# Side-chain swaps in a minibinder against biotin carboxyl carrier protein

The starting design is a 93-residue minibinder that lays a strand and a helix against its target, the biotin carboxyl carrier protein of acetyl-CoA carboxylase from Lactobacillaceae. All structures and outcomes here are predictions, with no measured affinities behind them.

Target sequence: MEIDRIKKLIKLLNDSDLSHLEVEDKSGHIVLEKQISNVPPATAPVEAKTFEPEKTAKKVIKAPFVGTFYTSEQPDKAPLVKAGDKVEKDQVVGIIEAMKMMNEIKSDLSGTIDKVLVTNGDAVEYDQPLFTLKD

Starting binder: GPPRYRVDVVDEDGDRAWAIGYANRPGHARLYMNLLYYIALMLMAMNLEEALRRARGDKKLRKRLKKKIKKTRRKMEKAAKEHKKIEREIANQ

The binder's second strand pairs with the target strand running from Ser19 to Glu24, through backbone hydrogen bonds from binder Trp18, Ile20 and Tyr22. On the binder's first helix, Tyr32, Leu35, Ile39, Met42 and Leu43 cover a hydrophobic patch formed by target Leu9, Leu12, Leu18, Leu21 and Val23. At the edges, binder Arg25 forms a salt bridge with target Asp17, and binder Asn47 adds hydrogen bonds. This design is the first lead, and each variant makes its swaps in whichever binder leads at the time.

1. What does V10E do in the binder's first strand? The variant ranks about the same, so the starting design remains the current lead. The binder shifts on the target, but neither valine nor glutamate finds a lasting partner there.

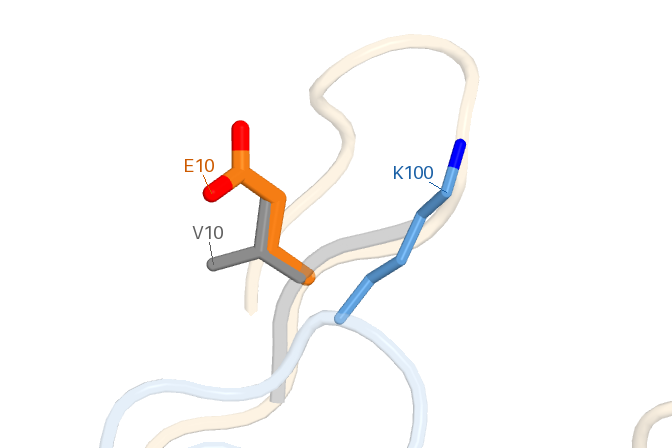
V10E near target Lys100, with the old binder laid onto the new pose, the old side chain in gray, the new one in orange and the target residue in blue. Throughout, dashed lines are the polar contacts of just the one model drawn; the text follows the consensus of the predictions, so the two can differ.

2. How does L36K+L43I fare in the first helix? It ranks far worse, and the binder can no longer be placed reliably. Binder Leu36 grazes target Leu18 and Leu21, while binder Leu43 rests against target Arg5, Leu9 and Val23. A charge beside the hydrophobic patch could be costly, as could a side chain that branches closer to the backbone, but the pair does not separate these effects.

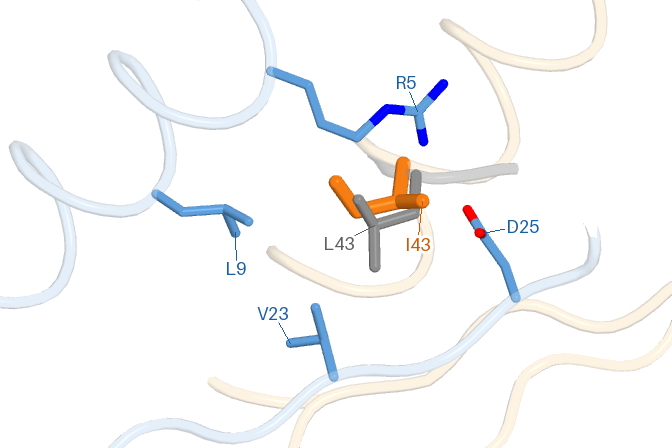
L43I with target Arg5, Leu9, Val23 and Asp25, the variant laid onto the earlier pose.

3. What follows from W18Y+G21W in the second strand? Predicted affinity falls sharply, and no dependable pose emerges. Binder Trp18 lies across target Glu22, Val23 and Glu24, a surface that tyrosine might cover less fully. Binder Gly21 sits just within reach of target Leu18 and His20, where tryptophan may not fit. Either swap could be responsible.

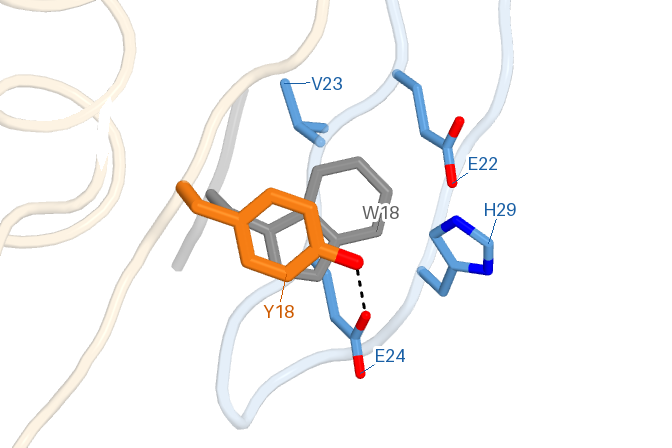
W18Y with target Glu22, Val23, Glu24 and His29.

4. What about G21L by itself? It comes out far behind in the prediction. The glycine's faint contact with target Leu18 and His20 gives way to a complex with no clear arrangement. This single swap suggests that a bulky side chain here crowds the paired strands, which would also fit the tryptophan variant.

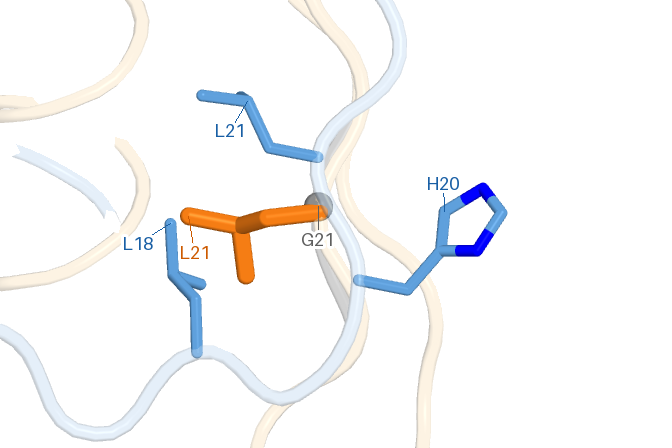
G21L with target Leu18, His20 and Leu21, the variant laid onto the earlier pose.

5. How does M46D, late in the first helix, affect the design? The modelled interaction gets weaker. Binder Met46 leans on target Arg5 and Lys8, and aspartate forms salt bridges with those same residues as the pose moves. Methionine's contact with their long nonpolar stems may be worth more than the charge pairs, which must pay for shedding water.

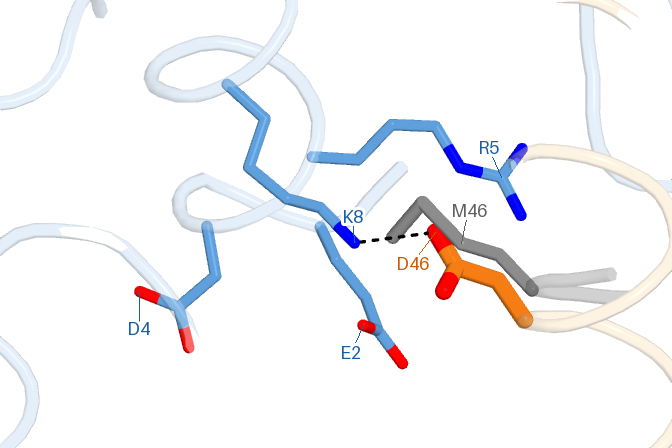
M46D with target Glu2, Asp4, Arg5 and Lys8.

6. What happens with V10E+M33Y, in the first strand and first helix? The variant ranks better and becomes the current lead. Neither original residue has a steady contact, but in the shifted pose binder Tyr33 nestles against target Pro64, Ile105 and Lys106 and hydrogen-bonds to the backbone of Glu104 and Lys106. Binder Glu10 pairs its backbone with target Met99 and touches Met101. Binder Arg4, Tyr5 and Asp8 also gain contacts, with target Lys106, Asp90 and Met101 respectively. Since V10E alone changes little, tyrosine appears to bring this second surface into play, possibly with help from the glutamate.

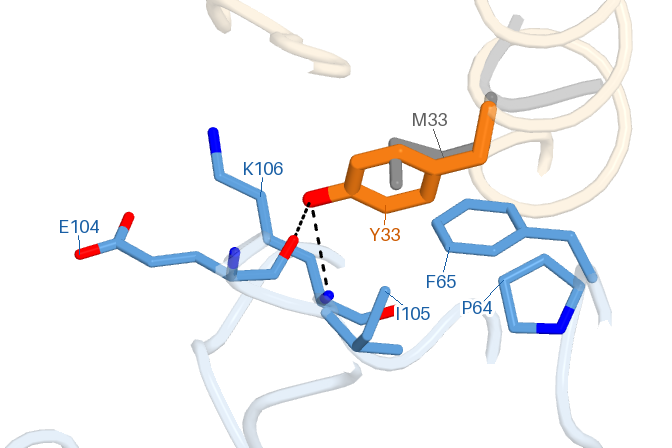
M33Y with target Pro64, Phe65, Glu104, Ile105 and Lys106, the old binder laid onto the new pose.

7. With those swaps carried forward, what does A19E do? Predicted affinity falls steeply, and the binder's placement becomes uncertain. Binder Ala19, in the second strand, only brushes target Glu22 and Val23. Glutamate may be too large for the space, or its charge may be unwelcome beside an acidic residue and a hydrophobic one.

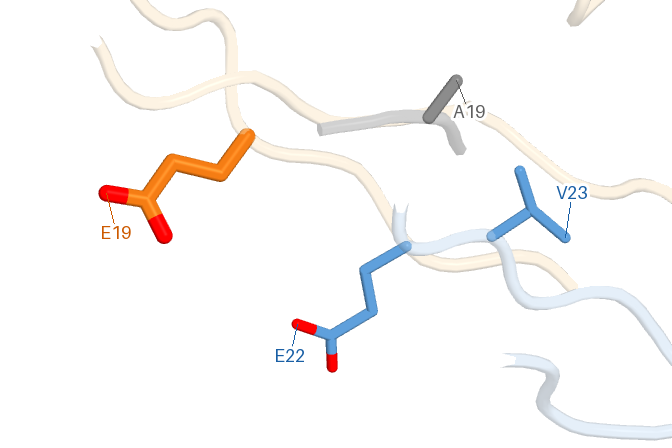
A19E with target Glu22 and Val23, the variant laid onto the earlier pose.

8. Where does Y32G, in the first helix, leave the design? It ranks far worse, with no trustworthy pose. Binder Tyr32 covers target Asp17 and Leu18. Glycine removes that cover and also tends to destabilize helices, so both the interface and the fold may suffer.

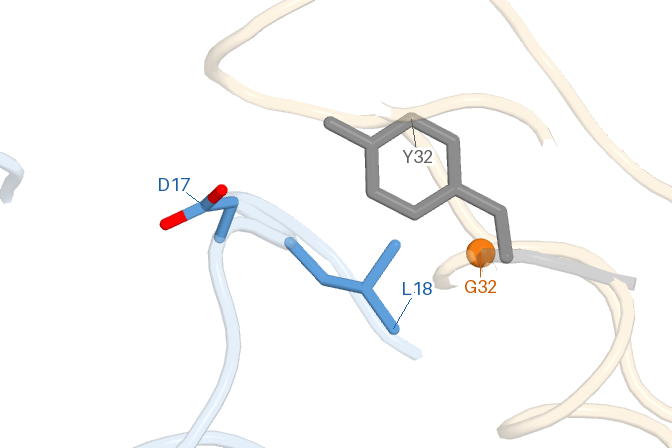
Y32G with target Asp17 and Leu18, the variant laid onto the earlier pose.

9. How does E10R+A29V compare with the current lead? It comes out far behind in the prediction. The binder moves, and its Arg10 merely skims target Thr50 and Phe51, giving up the glutamate's contacts with target Met99 and Met101. Binder position 29, in the first helix, trades target Asp108 for Ala98, and hydrogen bonds from binder Arg4, Tyr5 and Asp8 disappear. The first strand seems to lose its alignment, though either swap could cause that.

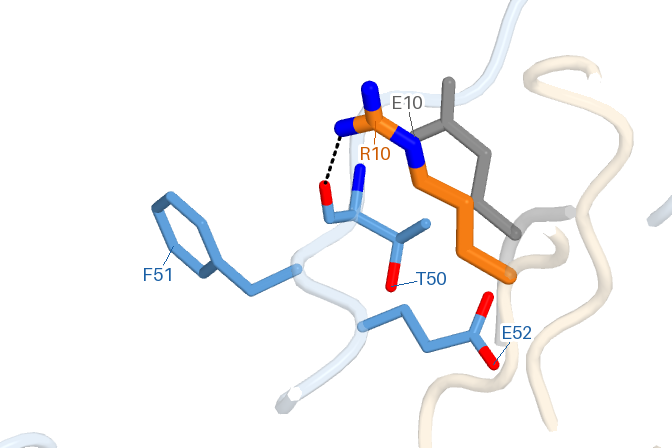
E10R with target Thr50, Phe51 and Glu52, the old binder laid onto the new pose.

10. What comes of I39L in the first helix? The modelled interaction gets much weaker, and the pose is left unresolved. Binder Ile39 fits against target Leu12 and Leu21. Leucine has the same size and similar hydrophobicity but branches differently, so this spot probably selects for shape.

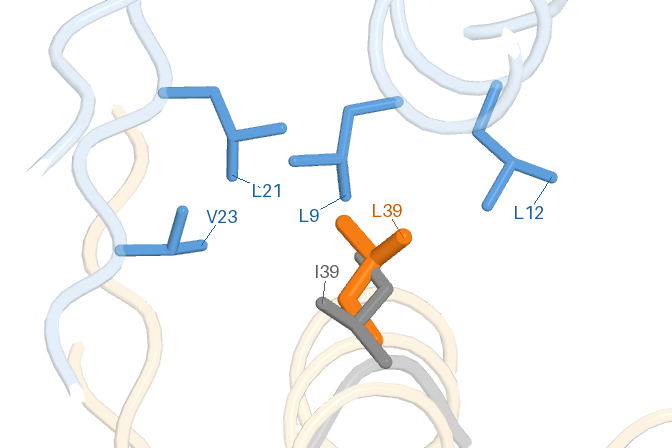
I39L with target Leu9, Leu12, Leu21 and Val23.

11. And I39M+N47R, along the same helix? This variant ranks far worse and cannot be positioned with confidence. Methionine replaces the branched side chain facing target Leu12 and Leu21. Arginine replaces binder Asn47, whose amide hydrogen-bonds to target Arg5, Asp25 and Ser27 and lies against Lys26. Poor shape at position 39, a long positive side chain near basic target residues, or both could explain the result.

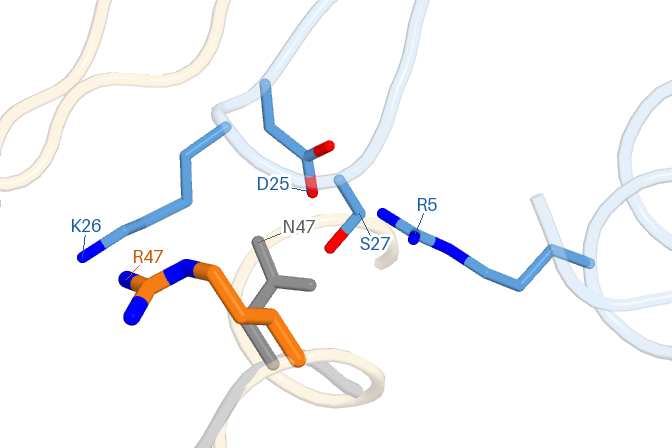
N47R with target Arg5, Asp25, Lys26 and Ser27.

12. What is the effect of R6E, a charge reversal in the first strand? Predicted affinity falls. Binder Arg6 hardly reaches target Asn103, and glutamate has no regular partner, so the local contacts explain little. The cost may be indirect, since the pose changes and binder Arg4, Tyr5 and Asp8 lose contacts with target Lys106, Asp90 and Met101.

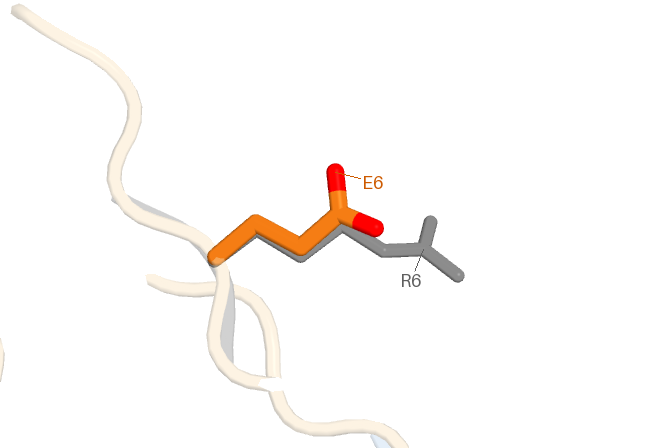
R6E, the old binder laid onto the new pose, with no target residue close enough to draw.

13. How does G21A+A40L turn out, in the second strand and first helix? It comes out far ahead in the prediction and becomes the current lead. Binder Ala21 settles against target Leu18, which glycine only grazes, while position 40 has no steady target contact before or after. Elsewhere, binder Asp11 gains a salt bridge with target Lys26, binder Ala17 meets target Asp25, and binder Gly27 makes a backbone hydrogen bond to target Asp90. A methyl group may fill a gap too small for leucine or tryptophan, and Leu40 may support the binder's fold, but neither swap can claim the gain alone.

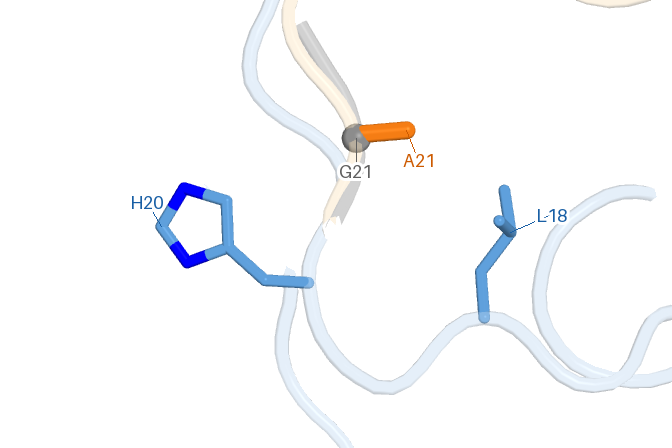
G21A with target Leu18 and His20.

14. On this new lead, what does Y33L do? The modelled interaction gets much weaker. Binder Tyr33 contacts target Pro64, Phe65, Ile105 and Lys106 and hydrogen-bonds to the target backbone, whereas leucine holds on to nothing consistently. The binder shifts, and its Arg4 and Tyr5 lose contacts with target Lys106 and Asp90. The tyrosine's ring and hydroxyl therefore seem to anchor this side of the interface.

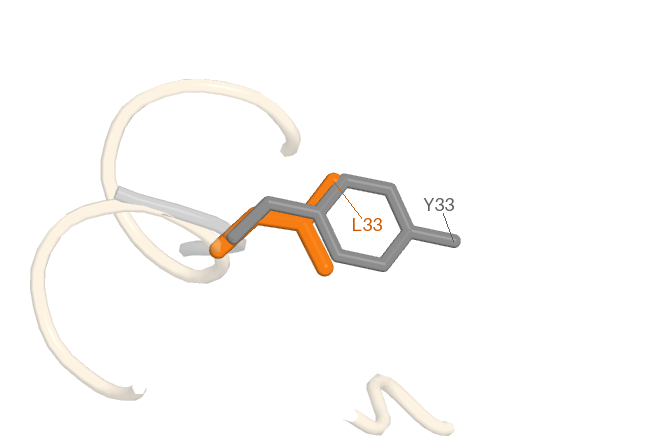
Y33L, the old binder laid onto the new pose, with no target residue close enough to draw.

15. What results from Y22M+K75F, in the second strand and second helix? The variant ranks far worse. Binder Met22 keeps the backbone pairing with target Ser19 and His20. Binder Phe75 presses on target Val66 and Met99, where lysine only brushes Met99 and Tyr126. In the altered pose, binder Val9, Glu12 and Arg30 gain contacts, but binder Arg4 and Tyr5 lose their links to target Lys106 and Asp90. The new contacts apparently do not repay the losses, and the responsible swap is unclear.

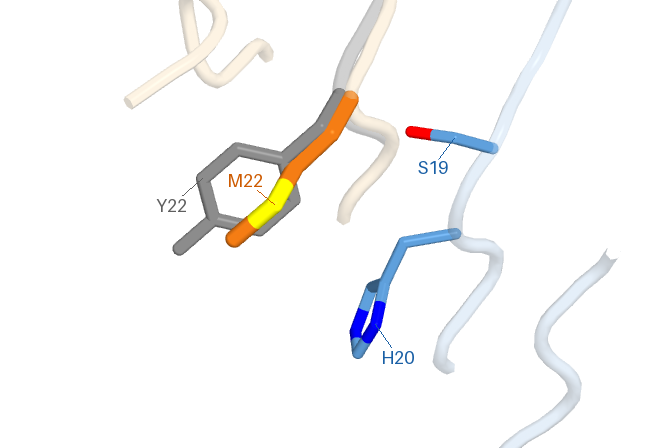
Y22M with target Ser19 and His20, the old binder laid onto the new pose.

16. How does the first strand respond to D8M+E10A? Predicted affinity falls a long way. Binder Asp8 touches target Met101 and makes a backbone hydrogen bond to Asn103, while methionine scarcely reaches either. Binder Ala10 loses the glutamate's contacts with target Met99, Lys100 and Met101. As the pose moves, binder Ala23 meets target Leu18, but binder Arg4 and Tyr5 lose their hydrogen bonds. Even backbone bonds seem to depend on side chains to position the strand.

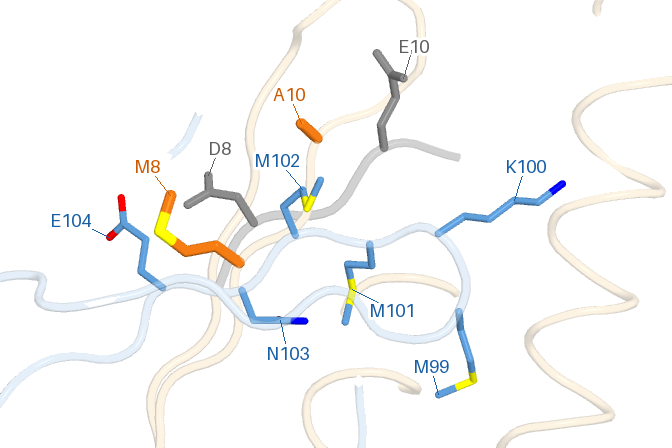
D8M+E10A with the target stretch from Met99 to Glu104.

17. What about aromatic rings in the first strand and first helix, with D8W+R30F? The design comes out far behind in the prediction. Binder Arg30 lies along target Lys62, Ala63 and Pro64 and, despite the like charge of that lysine, forms salt bridges with target Asp108 and Asp127. Phenylalanine keeps none of this. Binder Trp8 meets target Glu104 in place of Met101 and Asn103, and the shifted binder again loses contacts from its Arg4 and Tyr5. The missing salt bridges are a plausible cause, though tryptophan's bulk may also matter.

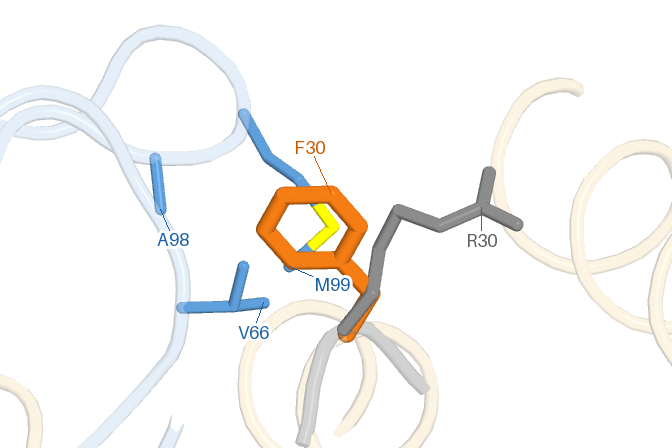
R30F with target Val66, Ala98 and Met99, the old binder laid onto the new pose.

18. Where does M44F, in the first helix, place the design? Predicted affinity rises, and the variant becomes the current lead. Both side chains rest on target Met99, and the salt bridge from binder Asp11 to target Lys26 is lost, so the contacts alone do not explain the gain. A rigid aromatic ring may fit the target methionine more snugly than another flexible methionine does.

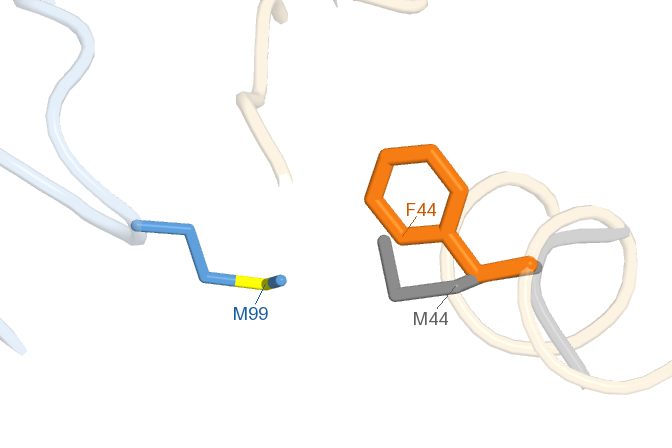
M44F with target Met99.

19. With Phe44 retained, how does Y33L+M42Q fare in the same helix? It ranks far worse, and no convincing pose is found. Leucine removes the tyrosine that engages the target around Pro64 and Lys106, while glutamine puts a polar amide where binder Met42 meets target Lys8, Leu9 and Leu12. Y33L is already very costly alone, so this variant says little about position 42.

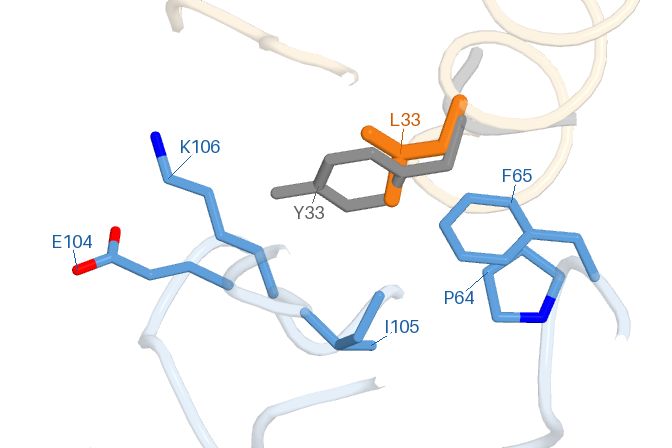
Y33L with target Pro64, Phe65, Glu104, Ile105 and Lys106, the variant laid onto the earlier pose.

The best design overall is variant 18, which carries V10E+G21A+M33Y+A40L+M44F. It ranks far better than the start, and its interface is predicted with confidence.

Final binder: GPPRYRVDVEDEDGDRAWAIAYANRPGHARLYYNLLYYILLMLFAMNLEEALRRARGDKKLRKRLKKKIKKTRRKMEKAAKEHKKIEREIANQ

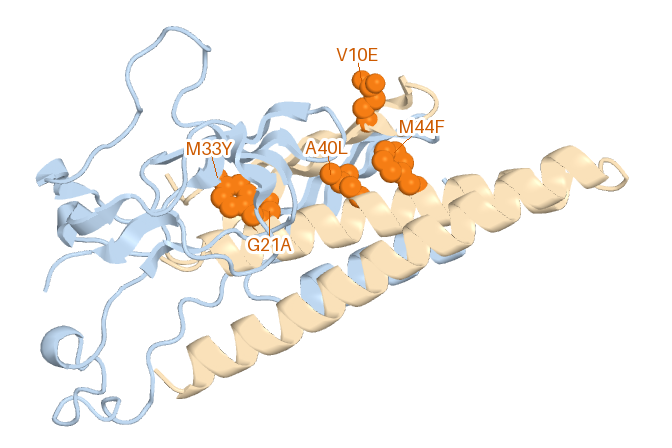
The whole final complex, with the target in pale blue, the binder in pale orange and side chains that differ from the start as orange spheres.

The predictions favor a binder that holds two target surfaces together. On the first, binder Trp18, Ile20 and Tyr22 pair with the target strand, while the first helix covers the leucine-rich patch. That helix does best with isoleucine's particular shape at 39, tyrosine over glycine at 32 and methionine over aspartate at 46. Binder Met42, Leu43 and the hydrogen-bonding Asn47 also look worth keeping, although they are changed only in pairs. Small side chains suit binder positions 19 and 21, with Ala21 favored in the company of Leu40.

On the second surface, the predictions favor tyrosine at binder position 33, reaching target Pro64 and the backbone around Lys106, and phenylalanine at 44, against target Met99. The binder's positive Arg30 and acidic Asp8 and Glu10 support this arrangement, though the case for them rests on paired swaps. Losing the hydrogen bonds from binder Arg4 and Tyr5 repeatedly accompanies a worse rank.

The predictions argue against bulky side chains at binder position 21, acidic ones at 6, 19 or 46, and leucine at 33 or 39. A new salt bridge or hydrophobic contact is best judged by whether the binder keeps its modelled hold on both surfaces.